# A Helical Minibinder on the Surface of CheD

A phenylalanine in a loop of CheD, a probable bacterial chemoreceptor glutamine deamidase, offers an aromatic ring beside a glycine-rich stretch of the protein. A 70-residue minibinder with two helices was modelled against this surface and mutated in successive rounds. All structures and binding outcomes described here came from computation, and none was measured.

Target sequence: MEAVNEKKLPRPGRVRVMVSFAVGVSEYAIKRDPARIITYGLGSCLAIALYSKNNRIGSMAHVMLPVAFDRVDPLKPGKYADTAVSAMLRGMKEKGIRSQDLVAKLAGGAEMFPGSITRRIGARNALSARKTLRFYGIKILSEDIGGDYGRSVEFFLDSGDLQVRTLKGAVIKI

Starting binder: MRPLRRFRRRADDLLEKYFEDLERITERFERRGKDPGSREEVYRNIERMFRRNRRKYLRIKREYERELRR

This is the structural model for those sequences.
């Protein structure tokens, strides 16, 4: 029985170096170099990436909503910014990585629908992530937030770089 | 208010459909994807999906605004 949204890790030795592991909506993954984590189609959703440089281990979540009011199994912890951070930190702790060993990068949080009923979900996702990361004492090194366009993100675990591709075609590294 | 409730329900349905479509697009290519080149096809399909959903949203919003002008 799966207790969390973490994607199952492939076995070592059968995965080609530099293969990207995809994370879907409301999911998260924790990977160690050599690996990359990719997630597609961030509109108002937010990618939260955590990285330990010394251990070359990282995690990334594709978050839909800013806060969870109730943590009930089978609640998907990756769905909310606050619970996604908590879940990734628990997984990191199980691997011997403490929150003080981590830095963060954020991407996404667009407002795709003008005059929208979304009640600024993109901005609220980013705000919740920042608040939660601050609570845990995790420094945010970089952000690529907002706008009115979609993004896809690839997280490189050898470097901690977060490569952001917009649907307009621009590619930047943060 | 009845028009606002209808608008919100329709927009929520569209958002839910968007997440389902995104999952389907990415799972299909990941299951078939032995080739990193197929990412460009994923990007194009996602862009098309965003454009389609924005168009539907604007239609729903326009209908709501029309109902308010009665």

## Helix 1 and the loop around target F113

Round 1 introduced L15Q in the binder's first helix, where the leucine had no consistent contact with CheD. Predicted binding was much stronger, and this became the best design so far. The glutamine hydrogen-bonded to target S44 and lay against F113 and I121, probably suiting a spot that needs both reach and a polar tip.

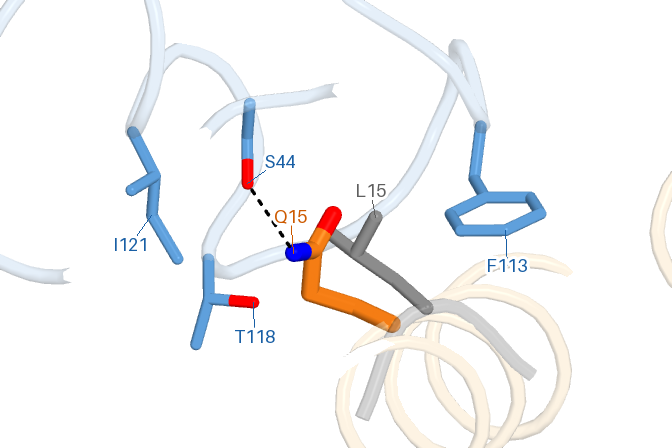
L15Q near target S44, F113, T118 and I121, with the old binder laid onto the new pose, the old side chain gray, the new one orange and target residues blue. These views use one predicted model apiece and draw its polar contacts as dashes; the text counts only contacts that most of the models share.

In round 2, A11N replaced an alanine resting on target S116. The mutation was predicted to be deleterious and was dropped. The asparagine only grazed F113, apparently gaining little in exchange for the S116 contact.

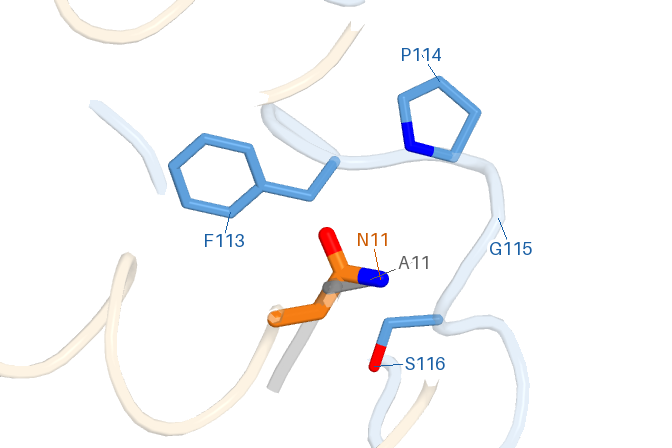
A11N beside target F113, P114, G115 and S116.

Round 3 tried Q15N, shortening the side chain that reached target S44, F113 and I121. This design was predicted to bind worse, so glutamine stayed. Asparagine retained only F113, suggesting that the same amide, one carbon shorter, could not reach the serine.

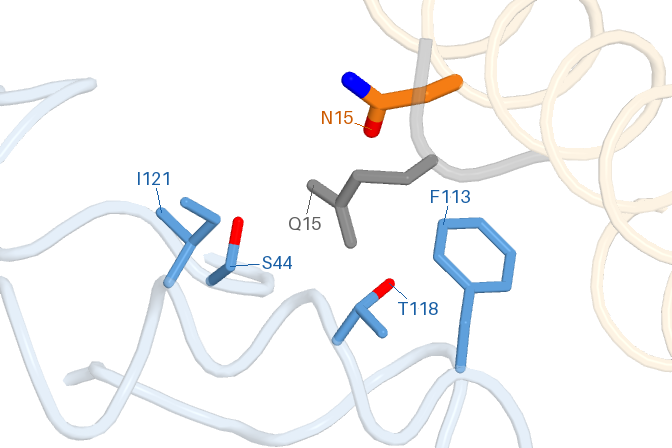
Q15N with target S44, F113, T118 and I121.

Round 4 made L14I at another leucine, this one lying against target F113. Predicted binding weakened, and leucine was retained. Isoleucine still met the ring, so the contacts did not explain the loss, although branching near the backbone is generally less favorable in a helix.

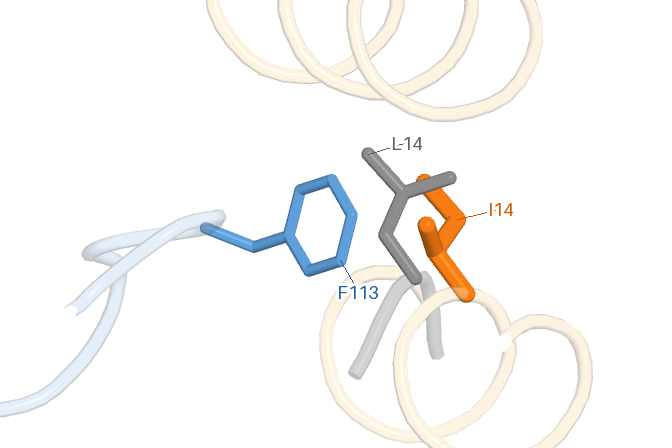
L14I next to target F113.

## The floor around target G41 and its rim

Round 5 combined L22F and F50M. Binder L22 had touched target V25 and G41, while F50, in helix 2, had covered G41, G43, M112, G150 and L167. The pair was predicted to bind far worse and was discarded. No reliable pose emerged, and the damage could not be assigned to either mutation.

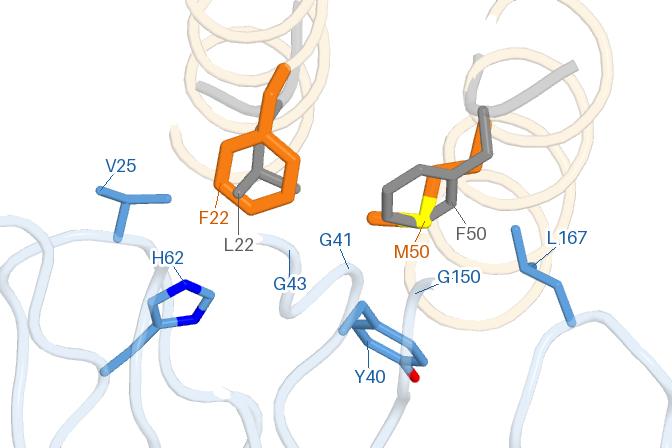
F50M and L22F among target V25, Y40, G41, G43 and L167.

F7L and L14F came together in round 6. Binder F7 had brushed target P114 and G115, and L14 had leaned on F113. Predicted binding was weaker, and neither was kept. L7 made no lasting contact, while F14 still met F113. The loss may have reflected the disappearance of hydrogen bonds from binder Q15 to target S44 and from binder Y18 to the G41 and G43 backbone.

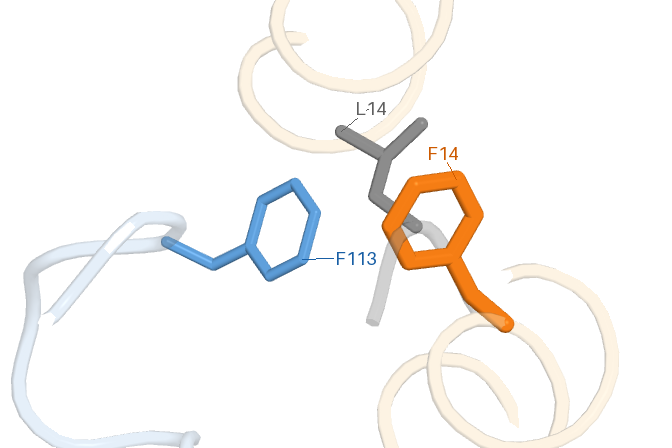
L14F alongside target F113.

Round 7 paired A11F with D12K. The alanine had touched target S116, and the aspartate had hydrogen-bonded to S116 and the backbone of I117 and T118. Together they were predicted to be neutral and were not adopted. F11 settled against F113 and T118, K12 had no steady partner, and Q15 lost its S44 bond. New packing may have offset the lost hydrogen bonds.

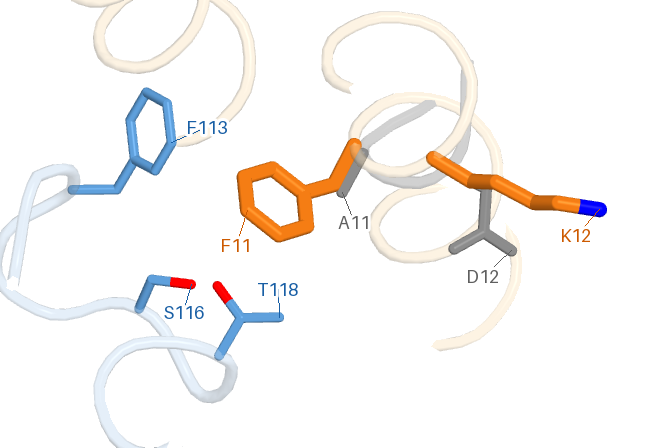
A11F and D12K near target F113, S116 and T118, with the old binder laid onto the new pose.

In round 8, V42F altered a valine against target Y40, and F50V replaced the ring over G41, G43 and their neighbors. The combination was predicted to be strongly deleterious and was rejected. The model gave no dependable pose. Valine may have been too short to cover the floor, but V42F could also have contributed.

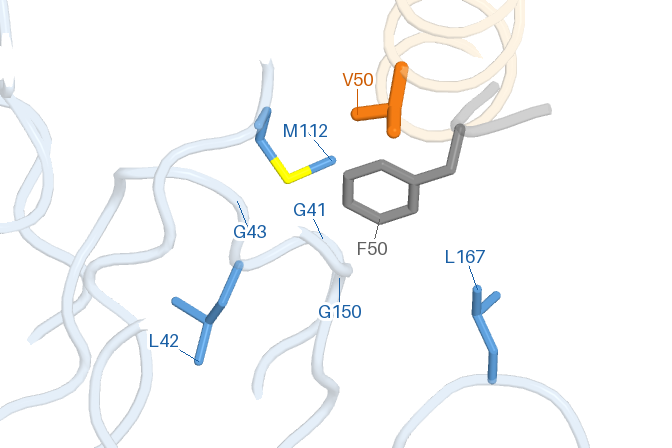
F50V over target G41, G43, M112, G150 and L167.

Round 9 tested Y18S. The tyrosine had hydrogen-bonded to the backbone of target G41 and G43 and nestled against G43, C45 and F113. The mutant was predicted to bind worse, so tyrosine remained. Serine merely brushed F113. It also carries a hydroxyl, but presumably could not deliver it to the backbone without the ring's length.

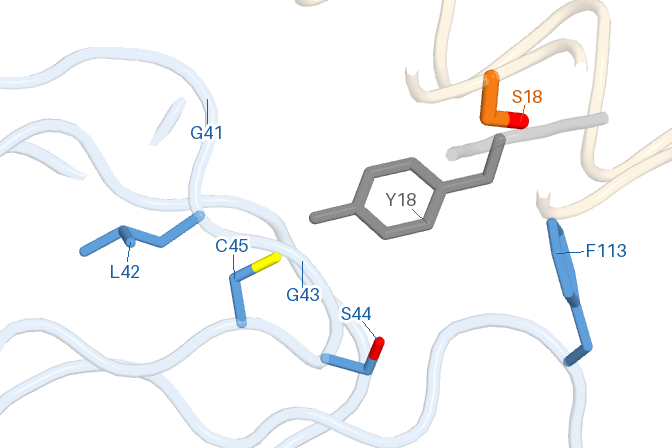
Y18S with target G41, G43, C45 and F113.

## The strands around target Y40 and the flanking loops

Round 10 introduced Y43W in helix 2, where the tyrosine lay against target Y40, S152 and R165. The mutation was predicted to be beneficial and was carried forward. Tryptophan touched the same residues, and its broader ring may have covered them more fully.

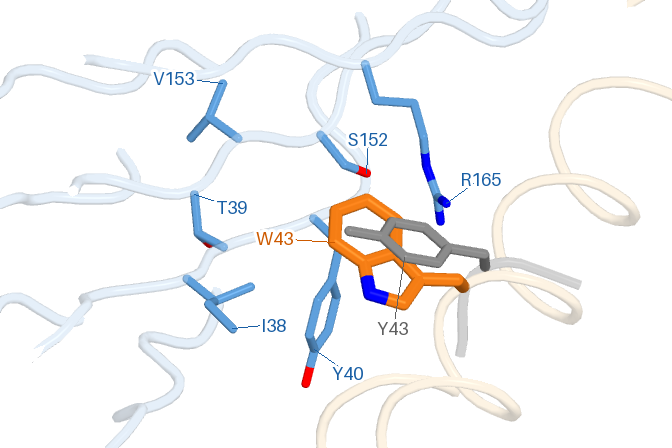
Y43W against target Y40, S152 and R165.

Round 11 reversed a charge with R8D, at an arginine resting on target I117. Predicted binding was essentially unchanged, and arginine stayed. D8 hydrogen-bonded to the side chain and backbone of S116, while binder D12 gave up S116 and formed a salt bridge with target R119. The loop seemed simply to have exchanged partners.

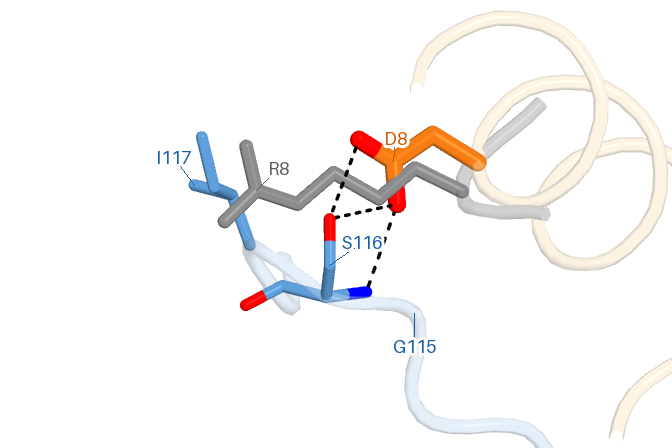
R8D beside target G115, S116 and I117.

A11S and I46N made up round 12. Binder A11 had contacted target S116, and I46 had contacted Y40 and G41. This design was predicted to bind much worse than the best so far and was set aside. No trustworthy pose was found. Placing an amide in a hydrophobic contact was a plausible cause, though neither mutation was tested alone.

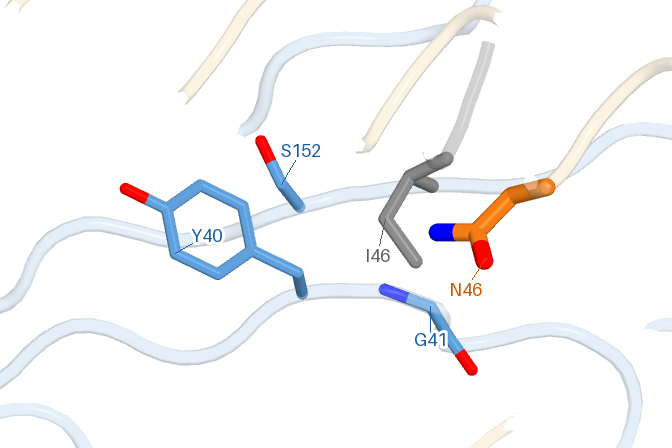
I46N near target Y40, G41 and S152.

Round 13 joined T26S with W43R. The threonine had only grazed target V25, whereas the tryptophan had lain across Y40, S152 and R165. Predicted binding was stronger, and both mutations entered the best design so far. S26 hydrogen-bonded to the V25 backbone, while R43 touched Y40 only lightly. The new bond may have outweighed the lost packing, but the two effects were not separated. Position 43 evidently did not require an aromatic ring.

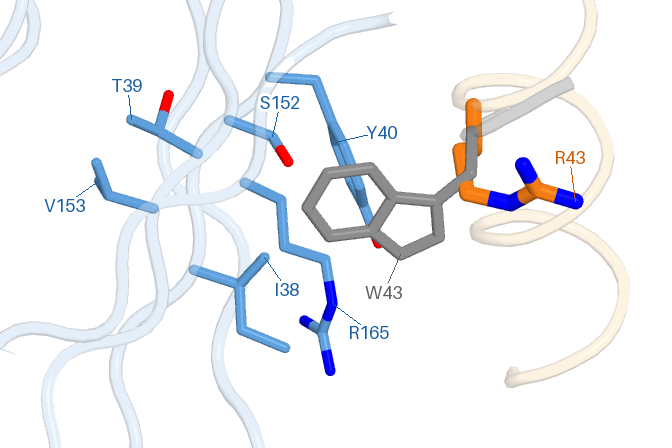
W43R with target Y40, S152 and R165.

Round 14 made the single mutation F50S at the ring spanning target G41, G43, M112, G150 and L167. It was predicted to be severely deleterious, and phenylalanine was kept. Serine made just a glancing contact with L167, and binder Y18 lost touch with C45. Glycines have no side chains, so this floor probably needs a broad, flat cover, consistent with the earlier pairs containing methionine or valine here.

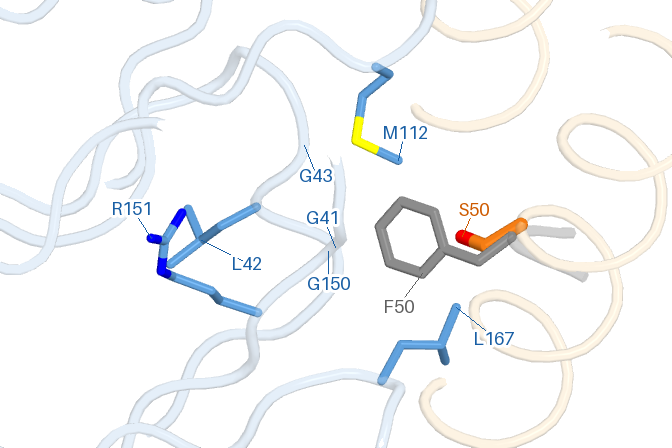
F50S above target G41, G43, M112, G150 and L167.

## The edge near target A22 and E27

Round 15 combined F29W, at a helix 1 residue with no regular target contact, and N53L, at a helix 2 residue against target F113. The pair was predicted to bind better and was retained. W29 reached A22 and Y40, L53 stayed against F113, and binder D12 gained hydrogen bonds to the I117 and T118 backbone. Tryptophan's reach, leucine's more hydrophobic surface, or both could have helped.

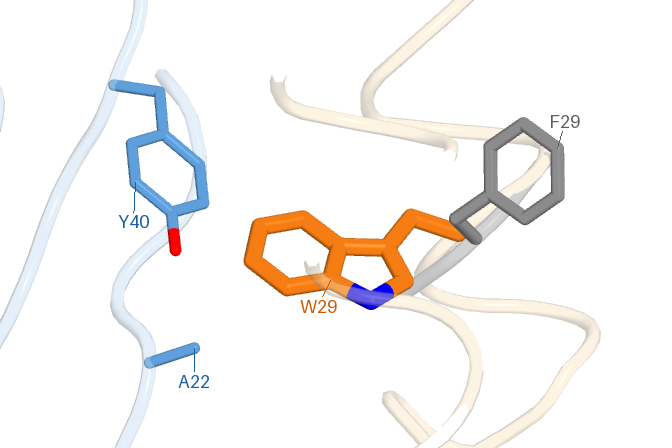
F29W beside target A22 and Y40.

Round 16 tried E30M and V42T. Binder E30 had sat near the like charge of target E27, and V42 had lightly touched Y40. Predicted binding stayed about level, so neither was adopted. M30 lay against A22, G24 and E27, and T42 against Y40. However, binder K34 lost its salt bridge to E27 and its hydrogen bond to the A22 backbone, perhaps cancelling any relief from repulsion.

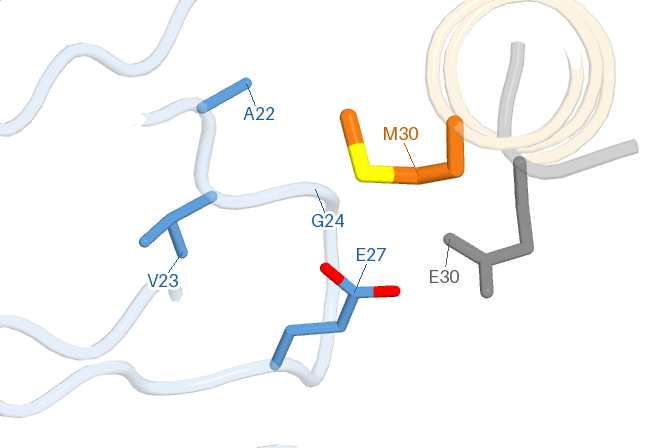
E30M near target A22, V23, G24 and E27.

In round 17, R28D changed an arginine with no persistent contact with CheD. The mutation was predicted to be neutral and was left out. Aspartate found no partner either, as might be expected away from the interface.

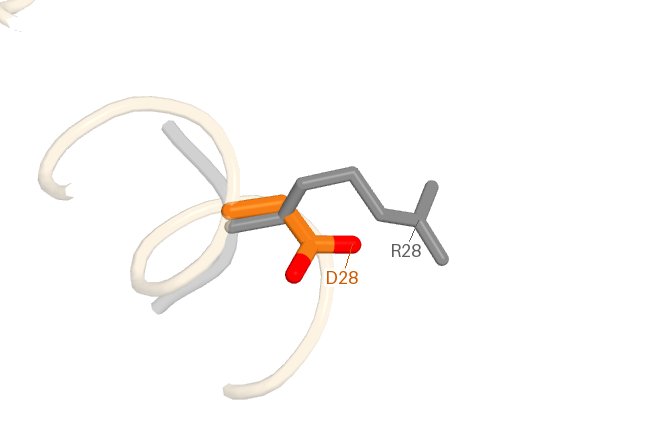
R28D, with no target residue close enough to be drawn.

## The assembled interface

The best design overall came from round 15 and was predicted to bind far better than the start, with a confidently modelled interface. It differed from the starting binder by L15Q, T26S, F29W, Y43R and N53L.

Final binder: MRPLRRFRRRADDLQEKYFEDLERISERWERRGKDPGSREEVRRNIERMFRRLRRKYLRIKREYERELRR

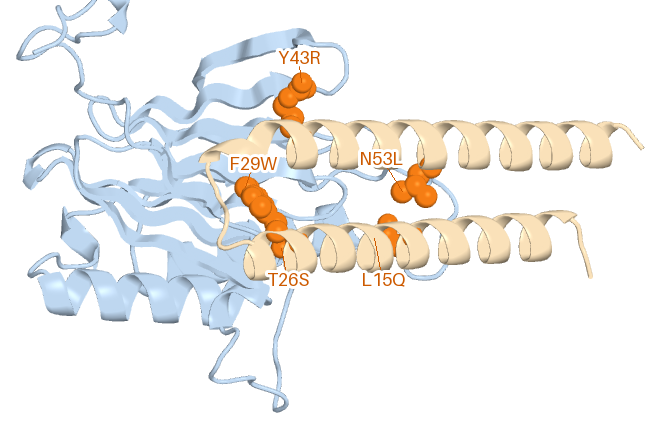
The whole final complex, with the target pale blue, the binder pale orange and side chains that differ from the start as orange spheres.

The predictions favored a binder that covered the target's glycine-rich floor and surrounded F113. That meant phenylalanine at binder position 50, tyrosine at 18 to reach the G41 and G43 backbone, and glutamine at 15, long enough to bond with S44. Leucine was preferred at 14 against F113. Serine at 26, tryptophan at 29 and leucine at 53 were favored as members of pairs, and keeping the hydrophobic L22 and I46 was supported only by paired mutations. Position 43 accepted either a large ring or, alongside S26, arginine.

The predictions argued against shrinking positions 15, 18 or 50, and against isoleucine at 14 or asparagine at 11. Charge changes at the periphery brought no predicted gain, and new contacts there tended to come at the expense of existing ones.